# Mutating a nanobody against the ribonuclease VapC

The target, VapC from Actinomycetota: MIVDASAIVAIVLDAPHSEQLAELVLDATAPKMSAATAVEVSAVLTRRLRPEDQRRVERLLDVWEVELVPFDAEQAAIACTAYRDFGRGSGHPAALNLGDCYSYALADVTGEPLLFAGDDFVHTDVTAAYPG

The starting binder, a 123-residue nanobody: QVQLQESGGGLVQPGGSLRLSCAASGDYFYIHNMGWYRQAPGHQRELVAVKSLKGRTKYTESVKGRFTISRDNARKMVYLQMNSLKPEDTAVYYCNAEAFVRIGGLLLLDEYWGQGTQVTVSS

Residues are numbered sequentially along each chain, without an antibody numbering scheme. All structures and binding outcomes here were predicted by computation, and none was measured.

The site was mostly helical, with a hydrophobic surface running from the target's Ile11, Val12 and Leu13 to Leu26, Leu60, Val63 and Trp64. Around it lay the target's acidic Asp14, Glu19, Asp53 and Glu65 and its basic Arg56 and Arg59. The nanobody's CDR3 supplied Phe100, a run of leucines from 106 to 109 and several charged side chains, while CDR1 and CDR2 gathered around the target's Leu26. Each step was made on the running best and compared with it.

## Step 1: F29W + R56E

This pair was predicted to be strongly deleterious. In CDR1, Trp29 kept phenylalanine's packing against the target's Glu19, hydrogen-bonded to it and reached Ala22. In CDR2, however, the salt bridge from the binder's Arg56 to the target's Glu65 disappeared, and the binder's Leu53 and Lys54 let go of the target's Leu26. Repulsion between the new glutamate and Glu65 may have displaced the loop.

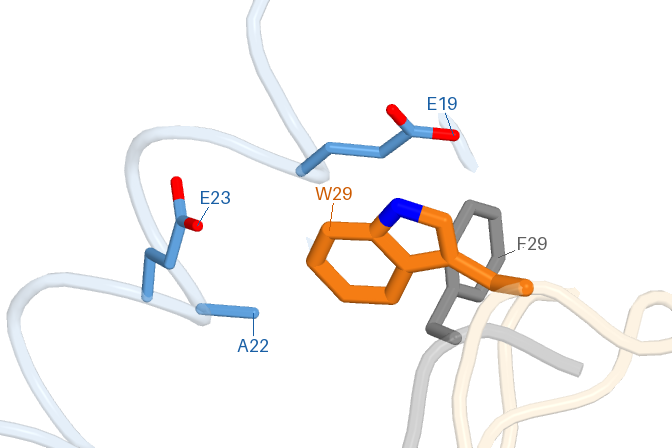
F29W beside the target's Glu19, Ala22 and Glu23, with the old side chain gray, the new one orange and target residues blue. Each close-up shows one of several predicted models, with close polar atoms joined by dashes; the description keeps to bonds found in a majority of the models.

## Step 2: Y30F + K54G

The calculation heavily disfavored these mutations. The binder's Tyr30 had hydrogen-bonded to the target's Trp64, its Lys54 had bonded to the backbone of the target's Leu26, and both had packed against that leucine. The mutant could not be placed on the target with confidence, so its contacts offered no explanation.

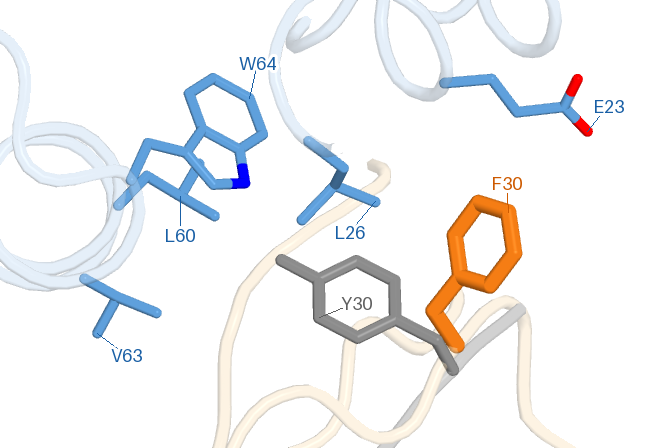
Y30F with the target's Leu26, Leu60, Val63 and Trp64.

## Step 3: H32W + L53S

The predicted effect was negative. The binder's His32 had rested on the target's Val63, but tryptophan found no stable partner. In CDR2, the small, polar Ser53 only grazed the target's Leu26, which leucine had covered. The binder's Tyr30 also gave up its hydrogen bond to the target's Trp64 for one to Glu23, suggesting that CDR1 had shifted.

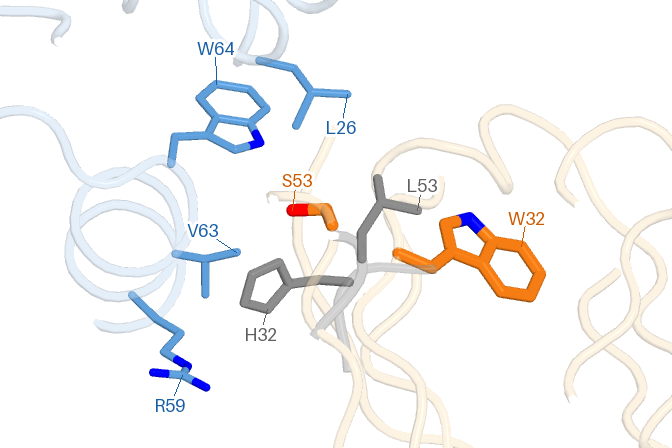
L53S and H32W near the target's Leu26, Arg59, Val63 and Trp64.

## Step 4: L53H + L108F

These changes were computed to be highly unfavorable. The binder's His53 left the target's Leu26 and merely brushed Asp27. In CDR3, Phe108 kept leucine's contacts with the target's Asp53 and Arg56 and added Val57, but the salt bridge from the binder's Glu98 to the target's Arg59 was lost, as was the packing of the binder's Phe100 on the target's Ile11. The larger ring may have gained its contact by unseating the loop.

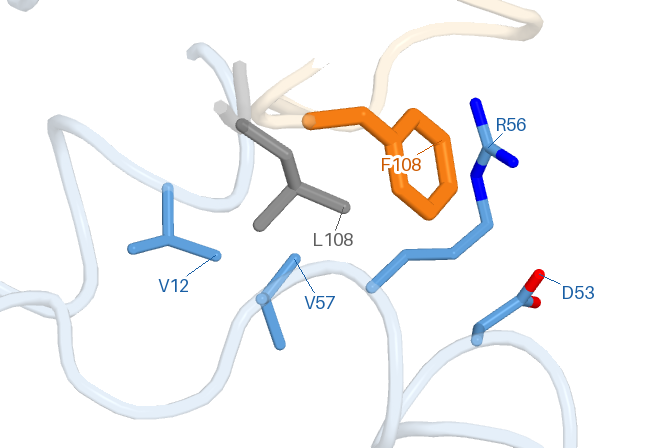
L108F among the target's Val12, Asp53, Arg56 and Val57.

## Step 5: F29L + Y30I

The pair was predicted to be neutral, and the starting design remained the running best. Like the aromatics they replaced, the binder's Leu29 lay against the target's Glu19 and Ile30 against Leu26. Isoleucine could not hydrogen-bond to the target's Trp64, but the binder's His32 took over that role. Aliphatic side chains apparently sufficed here, perhaps helped by that compensation.

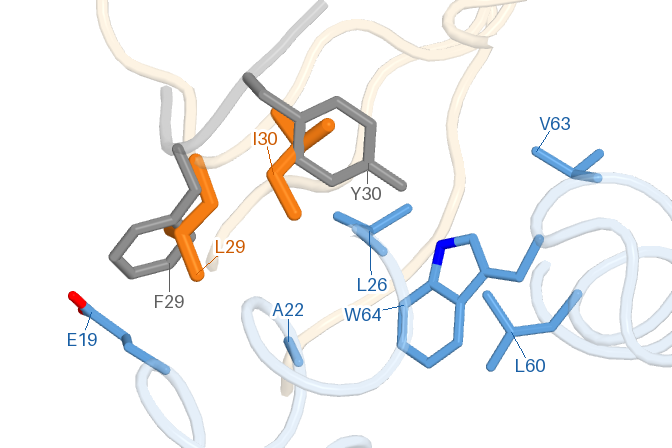
Y30I and F29L with the target's Glu19, Ala22, Leu26 and Trp64.

## Step 6: Y30F + N33V

This combination was computed to be unfavorable. The binder's Phe30 still packed on the target's Leu26 but lacked the hydroxyl for bonding to Trp64. Next along CDR1, Asn33 had only skimmed the target's Arg59, and valine made no lasting contact. The cost could have come from the missing hydrogen bond or from an effect of valine on the loop's shape.

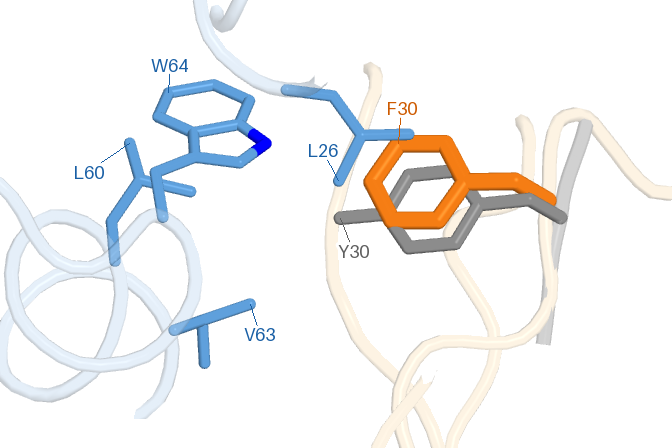
Y30F facing the target's Leu26, Leu60, Val63 and Trp64.

## Step 7: R56A + L107M

The predicted effect was neutral, so neither mutation was kept. Alanine removed the binder's salt bridge to the target's Glu65, which suggested that this bridge was dispensable. In CDR3, Met107 packed on the target's Asp14 instead of Ile11 and preserved the hydrogen bond to Val12, a backbone-to-backbone link that needs no particular side chain.

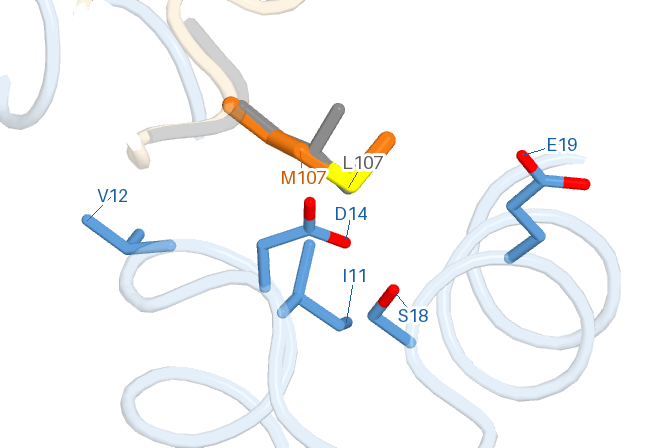
L107M alongside the target's Ile11, Val12, Asp14 and Ser18.

## Step 8: R56N + E98Y

The calculation disfavored this pair. The binder's Asn56 lost touch with the target's Glu65, while Tyr98 lay against the target's Arg59 without the salt bridge that glutamate had made. Since losing the Glu65 bridge had been tolerated in step 7, the missing charge at binder position 98 was the likelier cause.

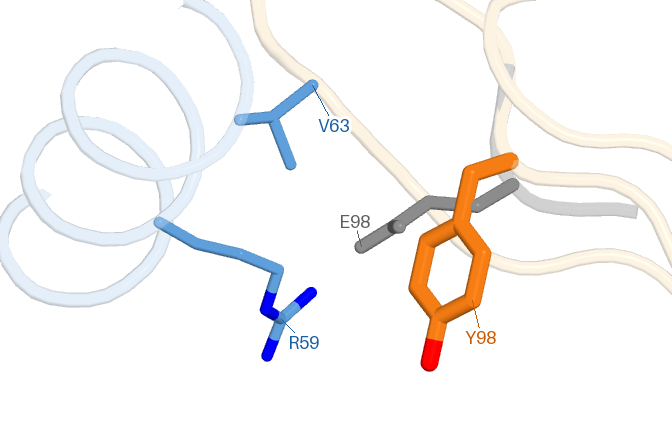
E98Y next to the target's Arg59 and Val63.

## Step 9: L106P + L108F

These CDR3 mutations were predicted to be severely deleterious. Pro106 kept leucine's contacts with the target's Leu13 and Leu49 and exchanged Asp53 for Val12, while Phe108 again reached the target's Val57. The whole nanobody shifted: its Phe100 and Leu107 left the target's Ile11, and its Arg102 lost the salt bridge to the target's Glu19. Either proline's backbone constraint or the ring's bulk could have distorted the fit.

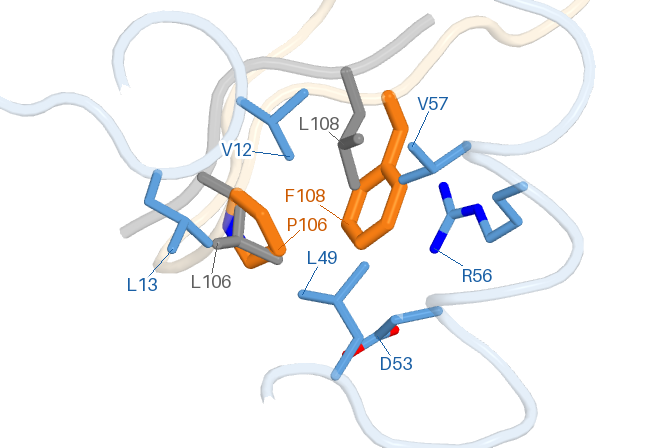
L108F and L106P with the target's Val12, Leu13, Leu49, Asp53, Arg56 and Val57.

## Step 10: Y30F + D110G

The computed effect was neutral, leaving the running best unchanged. The binder's Phe30 packed on the target's Leu26 and Val63 without bonding to Trp64, and Gly110 gave up aspartate's salt bridge to the target's Arg56. Neither polar interaction seemed essential, which made N33V and K54G the more plausible culprits in the earlier pairings with Y30F.

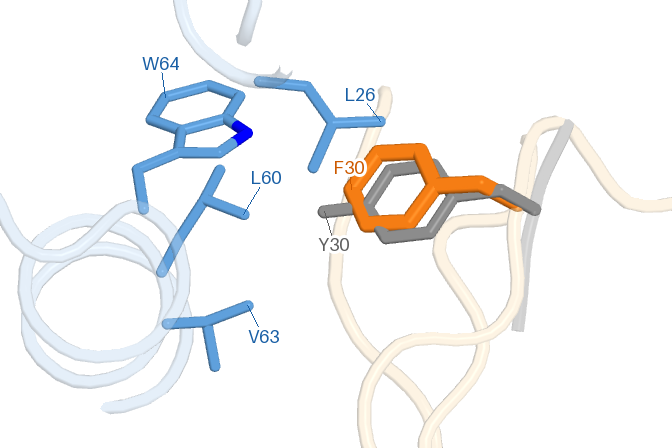
Y30F set against the target's Leu26, Leu60, Val63 and Trp64.

## Step 11: Y30W + L108Y

The predicted effect was strongly negative. The binder's Trp30 spread from the target's Leu26 onto Ala22 and Trp64, and its Tyr108 added a hydrogen bond to the target's Asp53. Yet CDR3 again lost its packing on the target's Ile11 and its salt bridge to Glu19. Every aromatic tried at binder position 108 had now coincided with Phe100 leaving Ile11, hinting that a ring there crowded the loop.

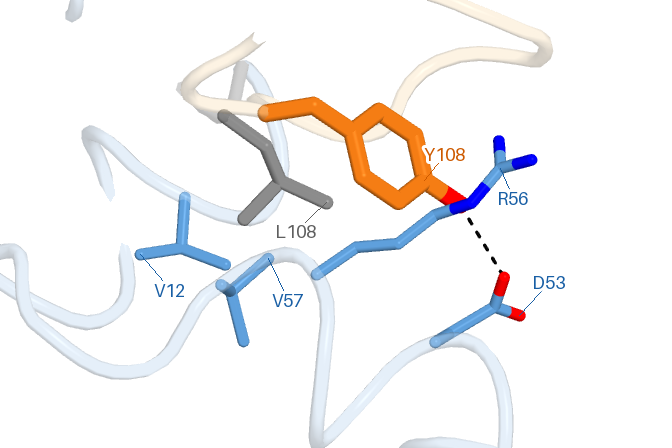
L108Y beside the target's Val12, Asp53, Arg56 and Val57.

## Step 12: R102W + L106V

This pair was computed to be very unfavorable. The binder's Arg102 had formed salt bridges with the target's Asp14 and Glu19, whereas uncharged tryptophan could only lean on Asp14. The shorter Val106 reached the target's Leu49 but no longer Leu13 or Asp53, and CDR3 also lost its packing on the target's Ile11 and its Leu109 contact with Leu60. Charge pairing and hydrophobic reach were lost together, so their costs could not be separated.

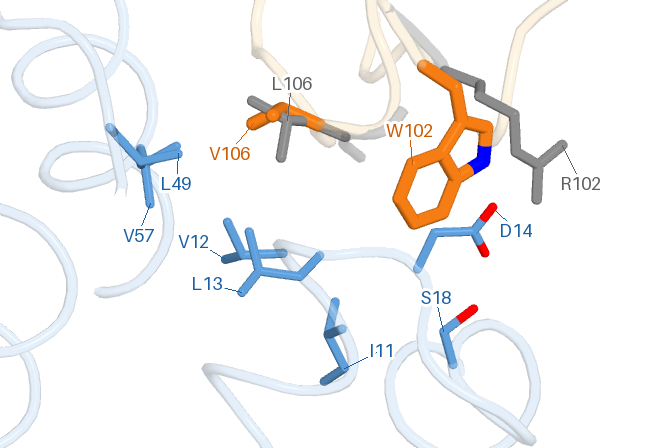
R102W and L106V near the target's Leu13, Asp14, Ser18 and Leu49.

## Step 13: F100L + L107M

These mutations were predicted to be beneficial, and both entered the running best. The binder's Phe100 had touched the target's Ile11, Ala22, Leu60 and Trp64, whereas leucine packed only on Leu60. Met107 held the target's Ile11 and the Val12 backbone bond and added Ser18, while the binder's Lys54 gained a hydrogen bond to the backbone of the target's Ala28. A smaller side chain at 100 may have let the loop settle more comfortably, though the contacts alone did not explain the gain.

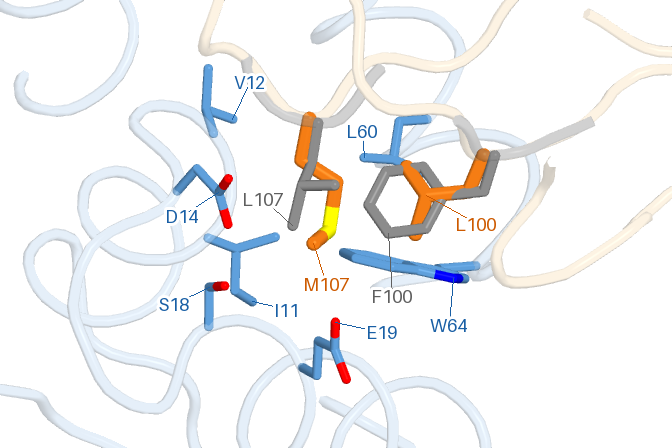
L107M and F100L with the target's Ile11, Val12, Ser18, Leu60 and Trp64.

## Step 14: Y30G + L106I

The calculation strongly disfavored this pair. Glycine removed the side chain with which binder position 30 had covered the target's Leu26. In CDR3, Ile106 kept the target's Leu13 and Leu49 and also touched Asp53. The lost packing and glycine's flexibility offered the simpler explanation, although isoleucine's branching near the backbone might also have mattered.

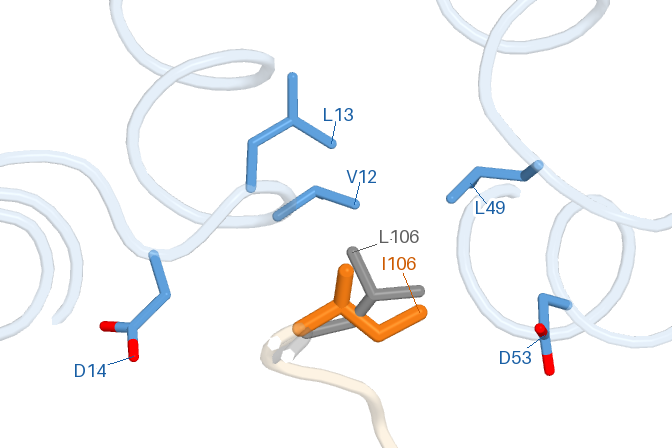
L106I by the target's Leu13, Leu49 and Asp53.

## Step 15: R56Q + M107L

The predicted effect was positive, and this became the running best, with F100L retained. The binder's Gln56 made only glancing contact with the target's Glu65, in place of arginine's salt bridge. Restoring Leu107 dropped the contact with the target's Ser18 but kept Ile11 and the Val12 backbone bond. The contacts gave no clear reason for the improvement, but evidently neither the bridge nor the methionine was required.

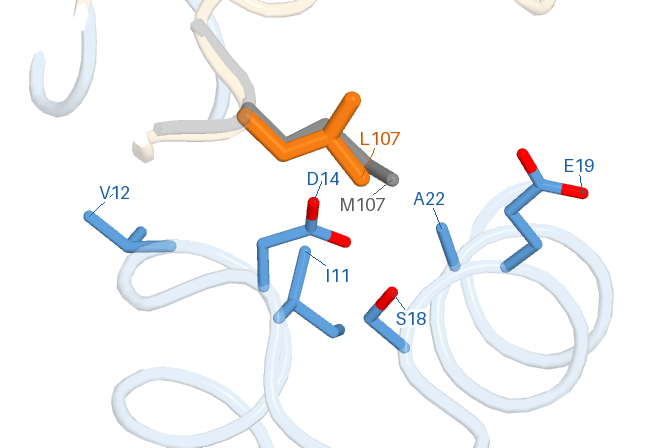
M107L with the target's Ile11, Val12, Asp14 and Ser18.

## Step 16: H32V + D110E

These substitutions were predicted to be deleterious. In the running best, the binder's His32 both packed on the target's Val63 and hydrogen-bonded to its backbone, and valine could only pack. The binder's Glu110 preserved the salt bridge to the target's Arg56 but lost aspartate's packing against it. As glycine had been tolerated at 110, the histidine seemed the more probable loss.

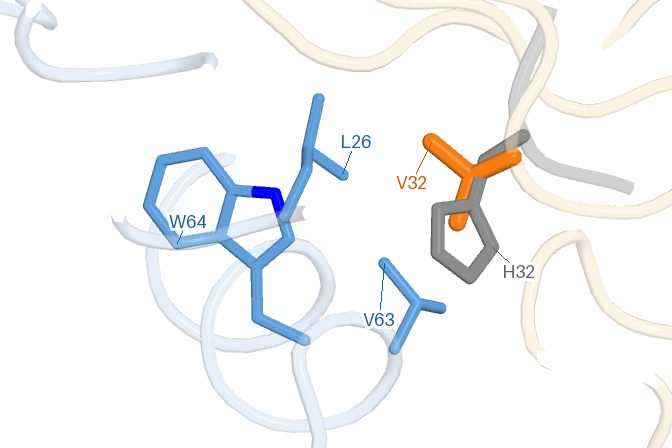
H32V near the target's Leu26, Val63 and Trp64.

## Step 17: N33H + G105N

The pair was computed to be highly unfavorable. The binder's His33 packed on the target's Val63, which asparagine had only brushed, while Asn105, like glycine, stayed at the fringe of the target's Leu13 and Asp14. Elsewhere, the binder's Tyr30 lost its bond to the target's Trp64, and its Arg102 stopped packing on Asp14. The damage may have been indirect, since glycine allows backbone turns that other residues adopt less easily.

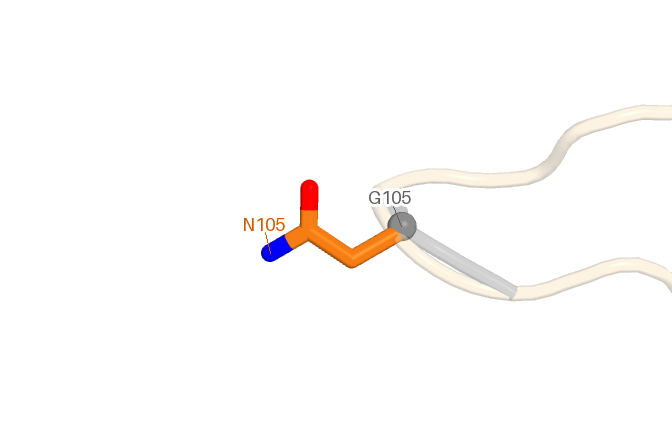
G105N, with no target residue near enough to be drawn.

## Step 18: Y28F + L53I

The calculation favored these mutations, and both were kept. Binder position 28, in CDR1, had no persistent target contact as either tyrosine or phenylalanine. In CDR2, Ile53 sat more loosely against the target's Leu26 than leucine had. The contacts did not account for the gain, which may have arisen within the nanobody's own loops.

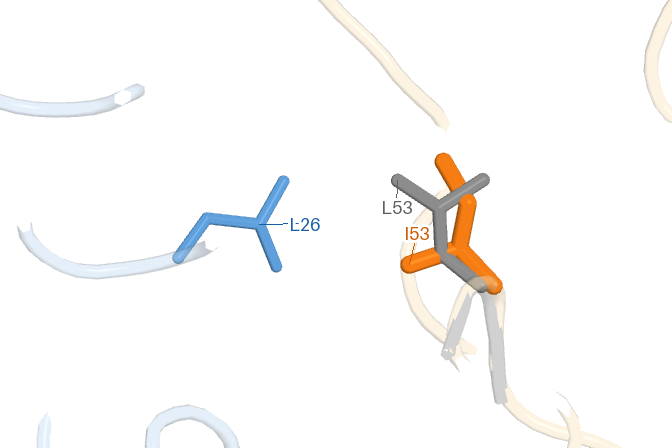
L53I next to the target's Leu26.

## The final design

The best design overall came from step 18: QVQLQESGGGLVQPGGSLRLSCAASGDFFYIHNMGWYRQAPGHQRELVAVKSIKGQTKYTESVKGRFTISRDNARKMVYLQMNSLKPEDTAVYYCNAEALVRIGGLLLLDEYWGQGTQVTVSS

It carried Y28F + L53I + R56Q + F100L. It was predicted to be far better than the starting nanobody, and its interface was modelled with confidence.

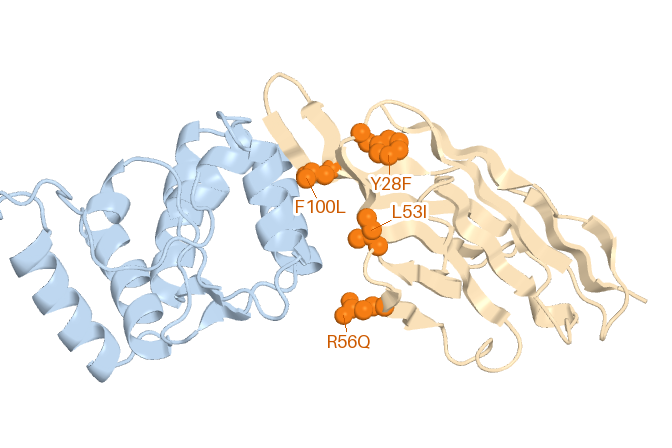
The final complex, with the target pale blue, the binder pale orange and the side chains that differ from the start as orange spheres.

## What the target wants from a binder

The predictions favor an aliphatic CDR3 over the target's hydrophobic surface: Leu100 on Leu60, Leu106 on Leu13 and Leu49, Leu107 on Ile11 with its backbone bonded to Val12, Leu108 against Asp53 and Arg56, and Leu109 on Arg59, Leu60 and Val63. They also favor complementary charges, with the binder's Arg102 meeting the target's Asp14 and Glu19, and its Glu98 meeting Arg59. The salt bridges from binder positions 56 and 110 appear optional.

In the other loops, the predictions favor a sizeable hydrophobic side chain at binder position 30 to cover the target's Leu26, His32 against the target's Val63, and Lys54 bonding to the target's backbone at Leu26 and Ala28. Binder position 53 did best with an aliphatic residue, and 56 with neutral glutamine.

The calculations argue against aromatics at binder position 108, polar residues at 53, glycine at 30 or 54, an acid facing the target's Glu65, and replacing the binder's His32, Asn33, Gly105 or Leu106. Because mutations came in pairs, each of these attributions is an inference. Extra contacts from bulky side chains repeatedly accompanied worse predictions, so preserving the fit of the loops appears to matter more than enlarging the interface.